# A nanobody against a phage gp6-like head-tail connector protein

The binder covered a surface of the bacterial phage gp6-like head-tail connector protein where a short strand lay beside helices. The strand offered backbone groups for hydrogen bonding, the helices presented hydrophobic side chains, and polar and charged residues bordered both.

Target sequence: MAITYEENRATFASVIYEDEVVSFRDFLQGCAGDEVIFNFSECEDVHLAVLQLIMAYKKNYAVSYEFGDSKKLFQQVLEGFDTSENHCN

Starting binder, a nanobody of 119 residues: ELQLVESGGGLVQAGGSLTVSCAASGDTSIFNAMGWSRQAPGKERELVAEINFHGKTNYADTVKGRFTISRDNAKNTLYLQMNSLKPEDTAMYYCAAVVFRGNRLSLHWGQGTQVTVSG

The two are predicted to dock like this:
């Protein structure tokens, strides 16, 4: 599986495809109300639907991220990712 | 497919200046952000400068005031102007881009260009 789940933690493999979206949605629904930790330390490629689910969760609940030191540019884009999509889609 | 190719690295004396370049070719995807990271021997790669889709720039405190990132959209080229260079700026400098394409957000790296500052 490209996403590994523990209690209130999701760990992402290097590339996350659309086929992970349903299980990720179900995971977040089960966590509703709690802080969730997203470990992106190995991740370099992620489907938009996963990001949209994170943004929806973040709207109501606490989230935190874990990144590798070498992925700080990716971290900054992911942490600042906005569903407005500002003409950049 | 998307290719990032750095150039312009070299040996320079402390206090000197150098410009490194990154040519982007292949995929014409929209860049969410581009930046320069560096890796000195035995250290982790660190982000030194970034520029987002809107042209907003950010710099690491260690280079602020000395380095300037810029982008030429007509040439698909990213630049890093480095002034007042210090021996601690010695590193392999990597171009990076975060690209949104095909409903995916992905991080891409170049091969790097070496900058060596002799004191």
């Amino acid at each position: 599986m490209a996403i590994t789940y523990e209690e209130n933690r999701a760990t992402f493999a290097s590339v996350i495809y659309e086929d992970e979206v349903v299980s990720f949605r179900d995971f977040l629904q089960g966590c509703a109300g709690d802080e969730v930790i997203f470990n992106f330390s190995e991740c370099e490629d992620v489907h938009l639907a996963v990001l949209q689910l994170i943004m929806a969760y973040k709207k109501n609940y606490a989230v935190s991220y874990e990144f590798g030191d070498s992925k700080k540019l990716f971290q900054q884009v992911l942490e600042g990712f906005d569903t407005s999509e500002n003409h950049c889609n | 497919e998307l290719q990032l190719v750095e150039s312009g690295g070299g040996l320079v004396q402390a206090g000197g200046s150098l410009t490194v370049s990154c040519a982007a070719s292949g995929d014409t995807s929209i860049f969410n952000a581009m930046g320069w990271s560096r890796q000195a021997p035995g250290k982790e790669r660190e982000l030194v400068a970034e520029i987002n889709f809107h042209g907003k720039t950010n710099y690491a405190d260690t280079v602020k005031g000395r380095f300037t990132i810029s982008r030429d959209n007509a040439k698909n080229t990213l630049y890093l102007q480095m002034n007042s260079l210090k021996p601690e700026d010695t590193a392999m400098y990597y171009c990076a881009a975060v690209v949104f394409r095909g409903n995916r957000l992905s991080l891409h790296w170049g091969q790097g260009t070496q900058v060596t500052v002799s004191g």

All structures and effects on binding were computed, and none was measured. Residues were numbered sequentially along each chain, without an antibody numbering scheme.

In the starting model, the binder's third complementarity-determining region (CDR3) ran along the strand, with N103, L105 and L107 making backbone hydrogen bonds to target L48, V46 and E44, respectively. Binder A33, L47, E50 and V98 gathered around the target's helical L73. Each variant carried edits to the binder and was compared with its parent, the best design up to that point.

## The helix face and the strand edge

Predicted binding after E to D at position 50 remained comparable to the parent's. This CDR2 residue rested against target L73 with either side chain, so shortening the acid preserved the contact. The parent was kept.

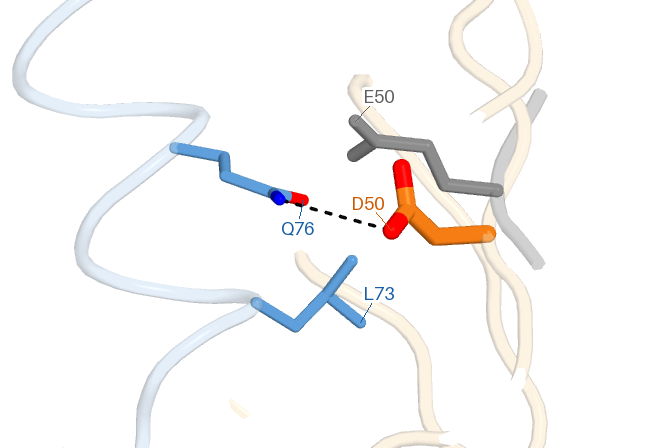
E to D at binder position 50 near target L73 and Q76, with the old side chain gray, the new one orange and target residues blue. Each close-up shows one of several predicted models, with close polar atoms joined by dashes; a bond that most other predictions lack is treated as absent in the text.

The pairing of R to S at position 104 with L to G at position 105 deserved a look, because it greatly impaired predicted binding. Binder R104 had formed a salt bridge with target D45, touched Y17 and hydrogen-bonded to the I16 backbone. Binder L105 had nestled among target L51, F74, V77 and L78. The variant could not be placed reliably and was dropped. Stripping these side chains probably removed much of the loop's grip, although their shares could not be separated.

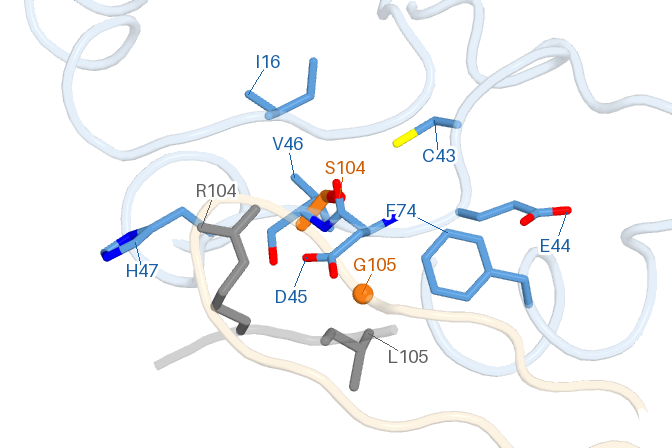
R to S at position 104 and L to G at position 105, laid onto the parent's pose near target I16, D45, V46 and F74.

Carrying E to D at position 50 and L to F at position 105, the modelled complex appeared more stable than the parent. Binder D50 still touched target L73. Binder F105 kept the backbone bond to target V46 and the packing against L51, V77 and L78, though not F74, while binder R104 gained contact with target H47. Since D50 alone had changed little, the gain probably came from phenylalanine filling the hydrophobic site more fully. This variant became the parent.

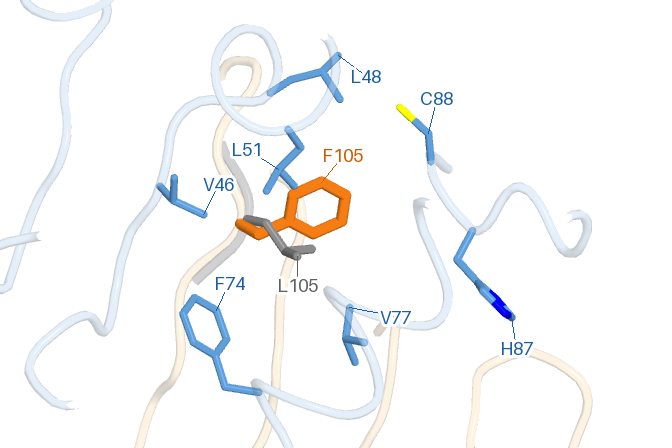
L to F at position 105, with target V46, L48, L51, F74 and V77.

Following N to L at position 103 and S to K at position 106, predicted affinity was maintained. Binder L103 kept the contact with target H47 and the backbone bond to L48. Binder K106 lay against target D45 as serine had, forming no salt bridge despite the opposite charges. Neither edit was retained.

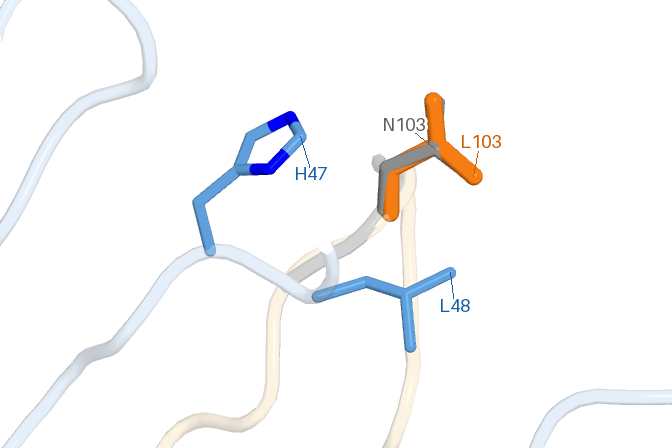
N to L at position 103, with target H47 and L48.

With N to L at position 103 and R to H at position 104, the binder was expected to bind less readily. Position 103 kept its contacts. Binder H104 lay against target Y17, D45, V46 and H47, with a hydrogen bond to D45 replacing the salt bridge. These contacts did not reveal which edit was costly, and the parent stood.

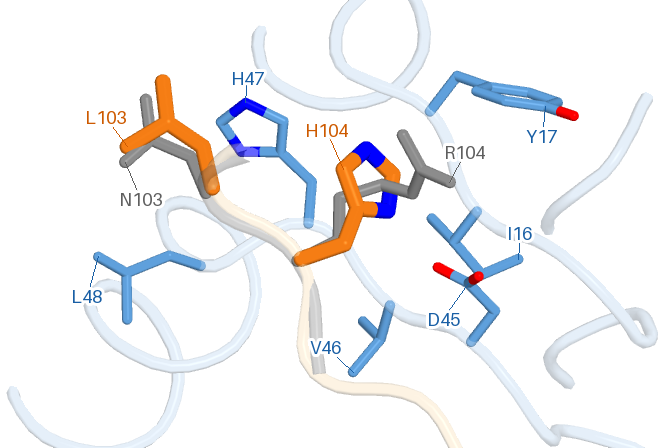
N to L at position 103 and R to H at position 104, with target Y17, D45, H47 and L48.

## CDR1 and CDR2 beside the helix

Owing to A to F at position 33 and G to L at position 35, the complex was predicted to weaken greatly. In the parent, binder A33 sat against target L73 and binder G35 just grazed it. The variant had no dependable pose and was discarded. Together, the bulkier CDR1 side chains may have crowded the helix.

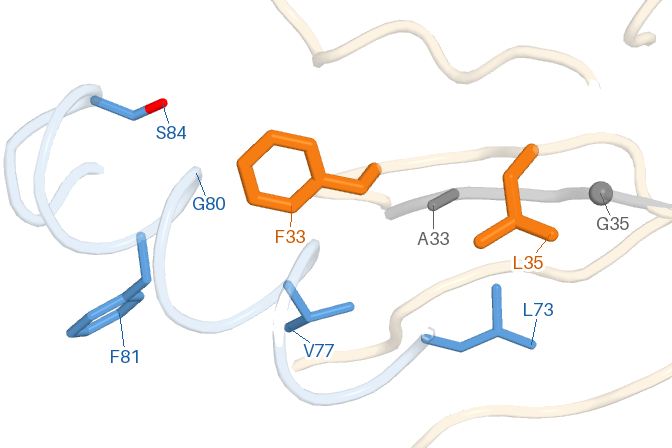
A to F at position 33 and G to L at position 35, with target L73, V77 and F81.

Computed binding after N to D at position 32 and H to A at position 54 remained comparable. Binder N32 had leaned on target V77, whereas the aspartate only brushed V77 and H87. Binder A54 lost the histidine's faint contact with target H87. These contacts seemed to contribute little, and the parent was unchanged.

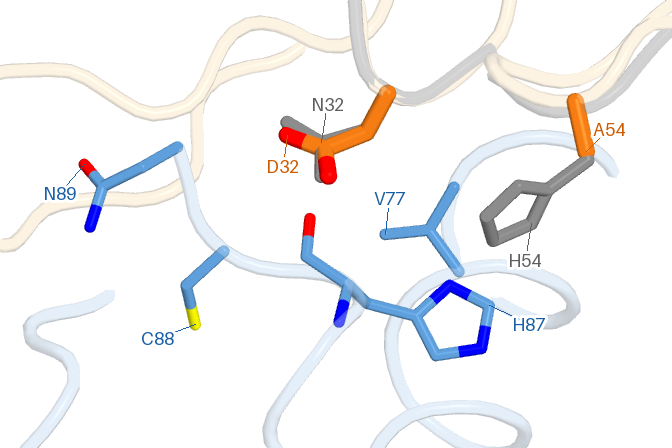
N to D at position 32 and H to A at position 54, with target V77 and H87.

The combination of G to N at position 35 and F to Y at position 53 merited attention, because it impaired predicted binding. Binder N35 pressed against target L73, which lost its contacts with binder A33 and L47, and the ring at position 53 moved from target N89 to H87. A polar amide may have suited the leucine poorly, but neither edit was tested alone. Both were dropped.

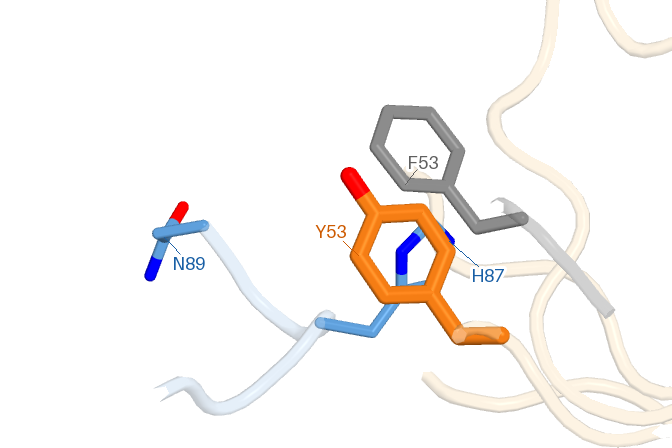
F to Y at position 53, with target H87 and N89.

## CDR3 and its neighbours

Carrying F to K at position 53 and L to H at position 107, the modelled complex appeared as stable as the parent. Binder K53 scarcely reached target N89, where phenylalanine had packed. Binder H107 kept the backbone bond to target E44, added another hydrogen bond to that backbone, and still lay against target K71 and F74. The preserved pairing may explain the tolerance. The edits were not kept.

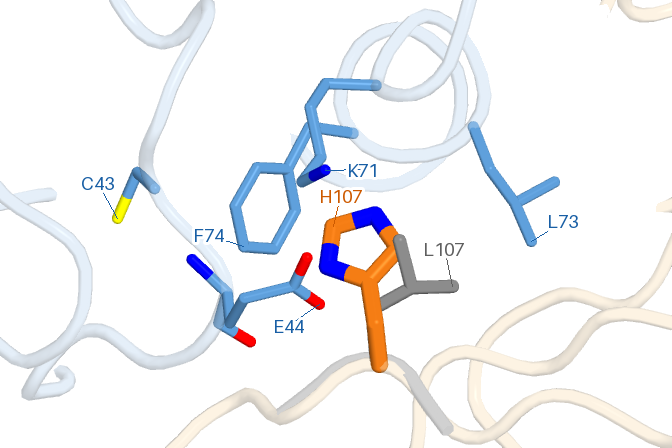
L to H at position 107, with target E44, K71 and F74.

Following A to F at position 96 and R to T at position 104, predicted affinity fell sharply, and no trustworthy pose emerged. Binder A96 had only skimmed target L73 and may have lacked room for a ring. Threonine could not have reproduced the salt bridge from binder R104 to target D45. Either edit could have been responsible, and both were abandoned.

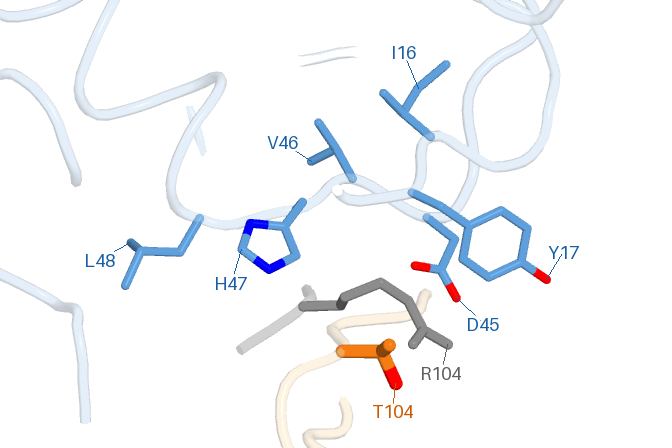
R to T at position 104, laid onto the parent's pose near target Y17, D45 and H47.

With N to G at position 103 and R to H at position 104, the binder was expected to bind more readily, and this variant became the parent. Binder G103 gave up contact with target H47 but kept the backbone bond to L48. Binder H104 again lay across target Y17, D45, V46 and H47 and hydrogen-bonded to D45. Elsewhere, binder D50 and N52 gained hydrogen bonds to target Q76.

The earlier H104 variant differed only in having leucine at position 103, so the neighbouring residue mattered. Glycine may have let the loop settle around histidine more easily than leucine did.

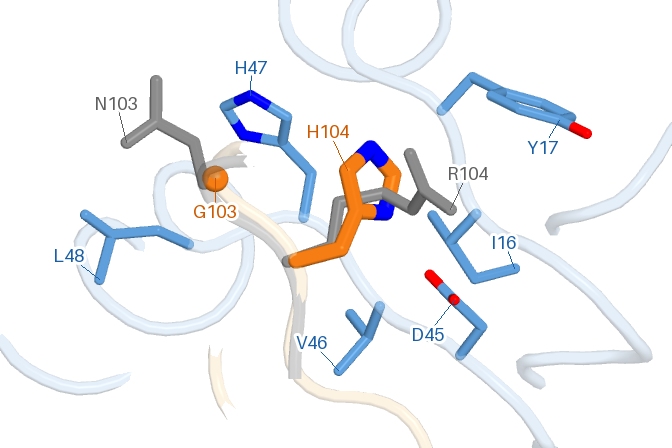
N to G at position 103 and R to H at position 104, with target Y17, D45, V46, H47 and L48.

## Around target Q76 and along the strand

Given A to K at position 33, the complex was predicted to hold together as before. Binder K33 kept the contact with target L73, reached V77 and hydrogen-bonded to Q76. Binder D50 and N52 lost their own bonds to that glutamine, suggesting an exchange of partners without net benefit. The parent was retained.

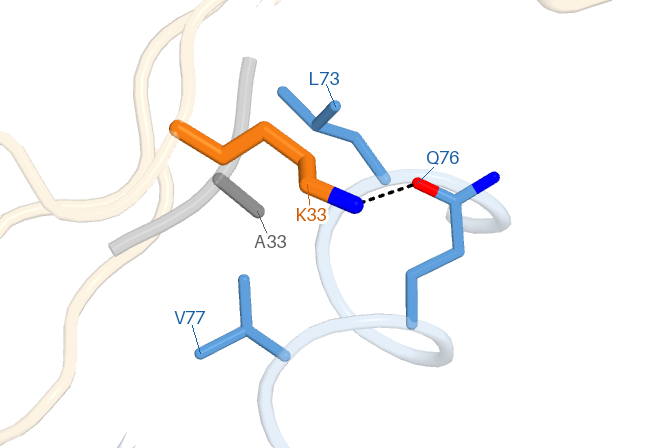
A to K at position 33, with target L73, Q76 and V77.

Predicted binding after H to I at position 104 deteriorated greatly. Isoleucine still touched target D45 and H47 but lost Y17, V46 and the hydrogen bond to D45. This site seemed to need a side chain that could both reach the tyrosine and donate a hydrogen bond to the acid. Histidine stayed.

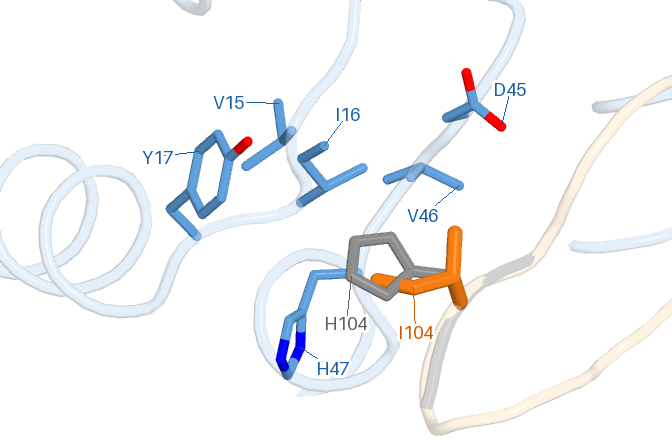
H to I at position 104, with target Y17, D45, V46 and H47.

The edit G to Q at position 103 was worth examining, because it left predicted binding about the same. Glutamine restored contact with target H47 and kept the backbone bond to L48, while binder D50 and N52 lost their bonds to target Q76. Glycine therefore seemed not to be essential beside binder H104, although it remained in the parent.

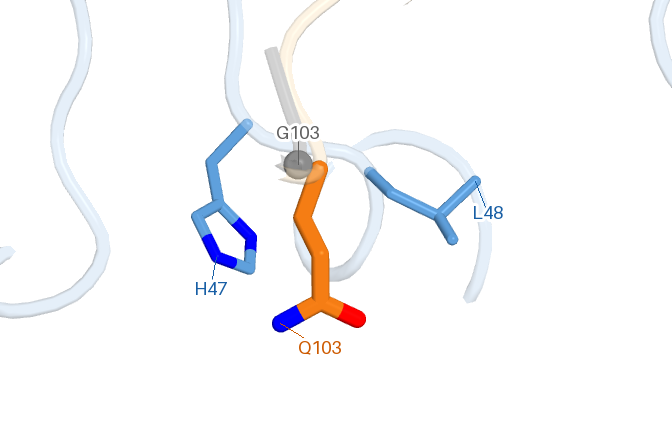
G to Q at position 103, with target H47 and L48.

Carrying F to W at position 105, the modelled complex appeared far less stable than the parent. Tryptophan kept the backbone bond to target V46 and the packing against L48, L51 and V77, losing only F81. That modest change hardly explained so large a penalty, but the indole may have been too bulky for the site. Phenylalanine stayed.

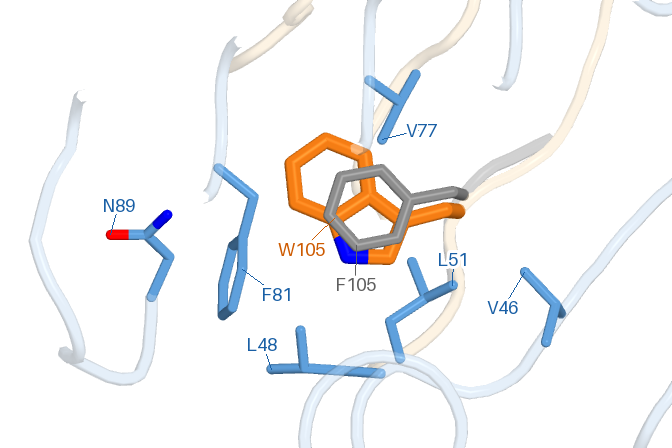
F to W at position 105, with target L48, L51, V77 and F81.

## The CDR1 and CDR2 rim

Following A to L at position 33 and F to I at position 53, predicted affinity decreased. Binder L33 added contacts with target Q76 and V77 to the one with L73, while binder N52 and K56 lost hydrogen bonds to target Q76. Position 53 had no lasting contact before or after. Leucine may have displaced polar partners without replacing their bonds, although its effect was not isolated. Neither edit was kept.

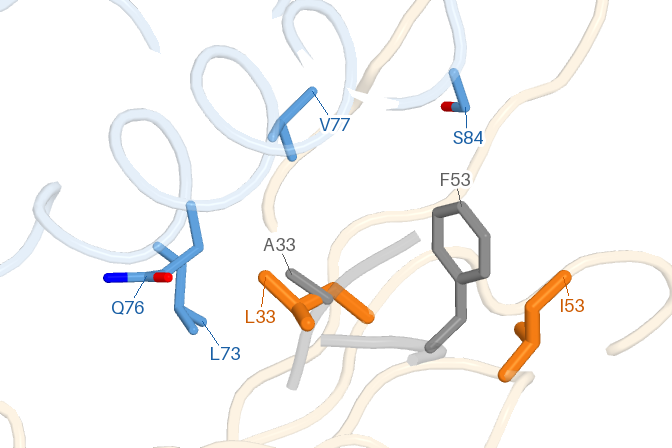
A to L at position 33 and F to I at position 53, with target L73, Q76 and V77.

With F to Y at position 31, the binder was expected to bind more readily, and the edit was carried forward. Neither ring made a persistent contact with the target, so the effect of this CDR1 edit was presumably indirect. Binder N52 switched its hydrogen bond from target Q76 to E85, binder H54 came against target E85, and binder A33 reached target Q76. Binder S106 lost a hydrogen bond to target D45. How the added hydroxyl produced these shifts was unclear.

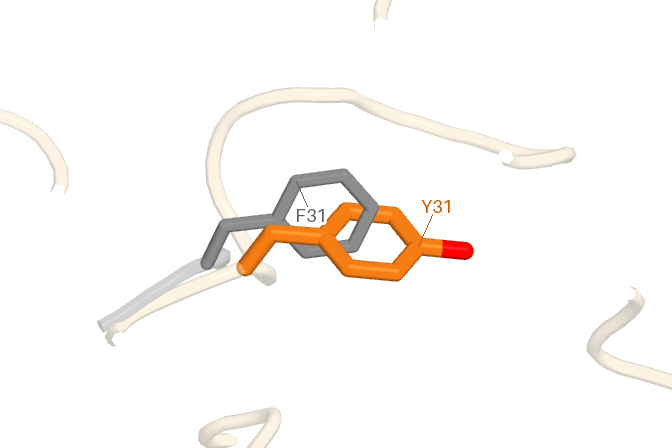
F to Y at position 31, with no target residue close enough to be drawn.

## The whole interface

That variant was the best overall, with predicted binding far better than the starting design's. It carried F to Y at position 31, E to D at position 50, N to G at position 103, R to H at position 104 and L to F at position 105.

Final sequence: ELQLVESGGGLVQAGGSLTVSCAASGDTSIYNAMGWSRQAPGKERELVADINFHGKTNYADTVKGRFTISRDNAKNTLYLQMNSLKPEDTAMYYCAAVVFRGGHFSLHWGQGTQVTVSG

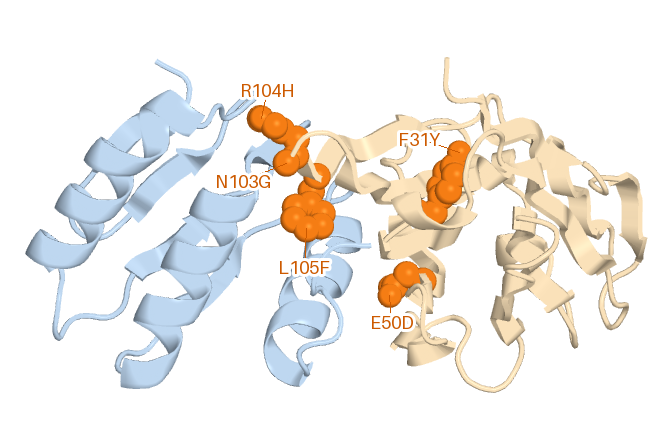
The final complex, with the target pale blue, the binder pale orange and side chains that differ from the start as orange spheres.

The predictions favored a CDR3 paired through its backbone, at positions 103, 105 and 107, with target L48, V46 and E44. Position 104 called for a hydrogen-bond donor spanning target Y17 and D45, either arginine or histidine, the latter preceded by glycine or glutamine in preference to leucine. Position 105 called for a hydrophobic side chain sized to fit among target L48, L51, V77 and F81, where phenylalanine served best.

On the helix, the favored design covered target L73 with binder A33, D50, V98 and L107. Its polar CDR2 residues met target Q76, E79 and E85, although the bonds to Q76 appeared exchangeable.

The predictions argued most directly against isoleucine at binder position 104 and tryptophan at 105. On the less certain evidence of paired edits, they also discouraged shrinking positions 104 and 105 together, or enlarging the binder's small G35 and A96 beside target L73.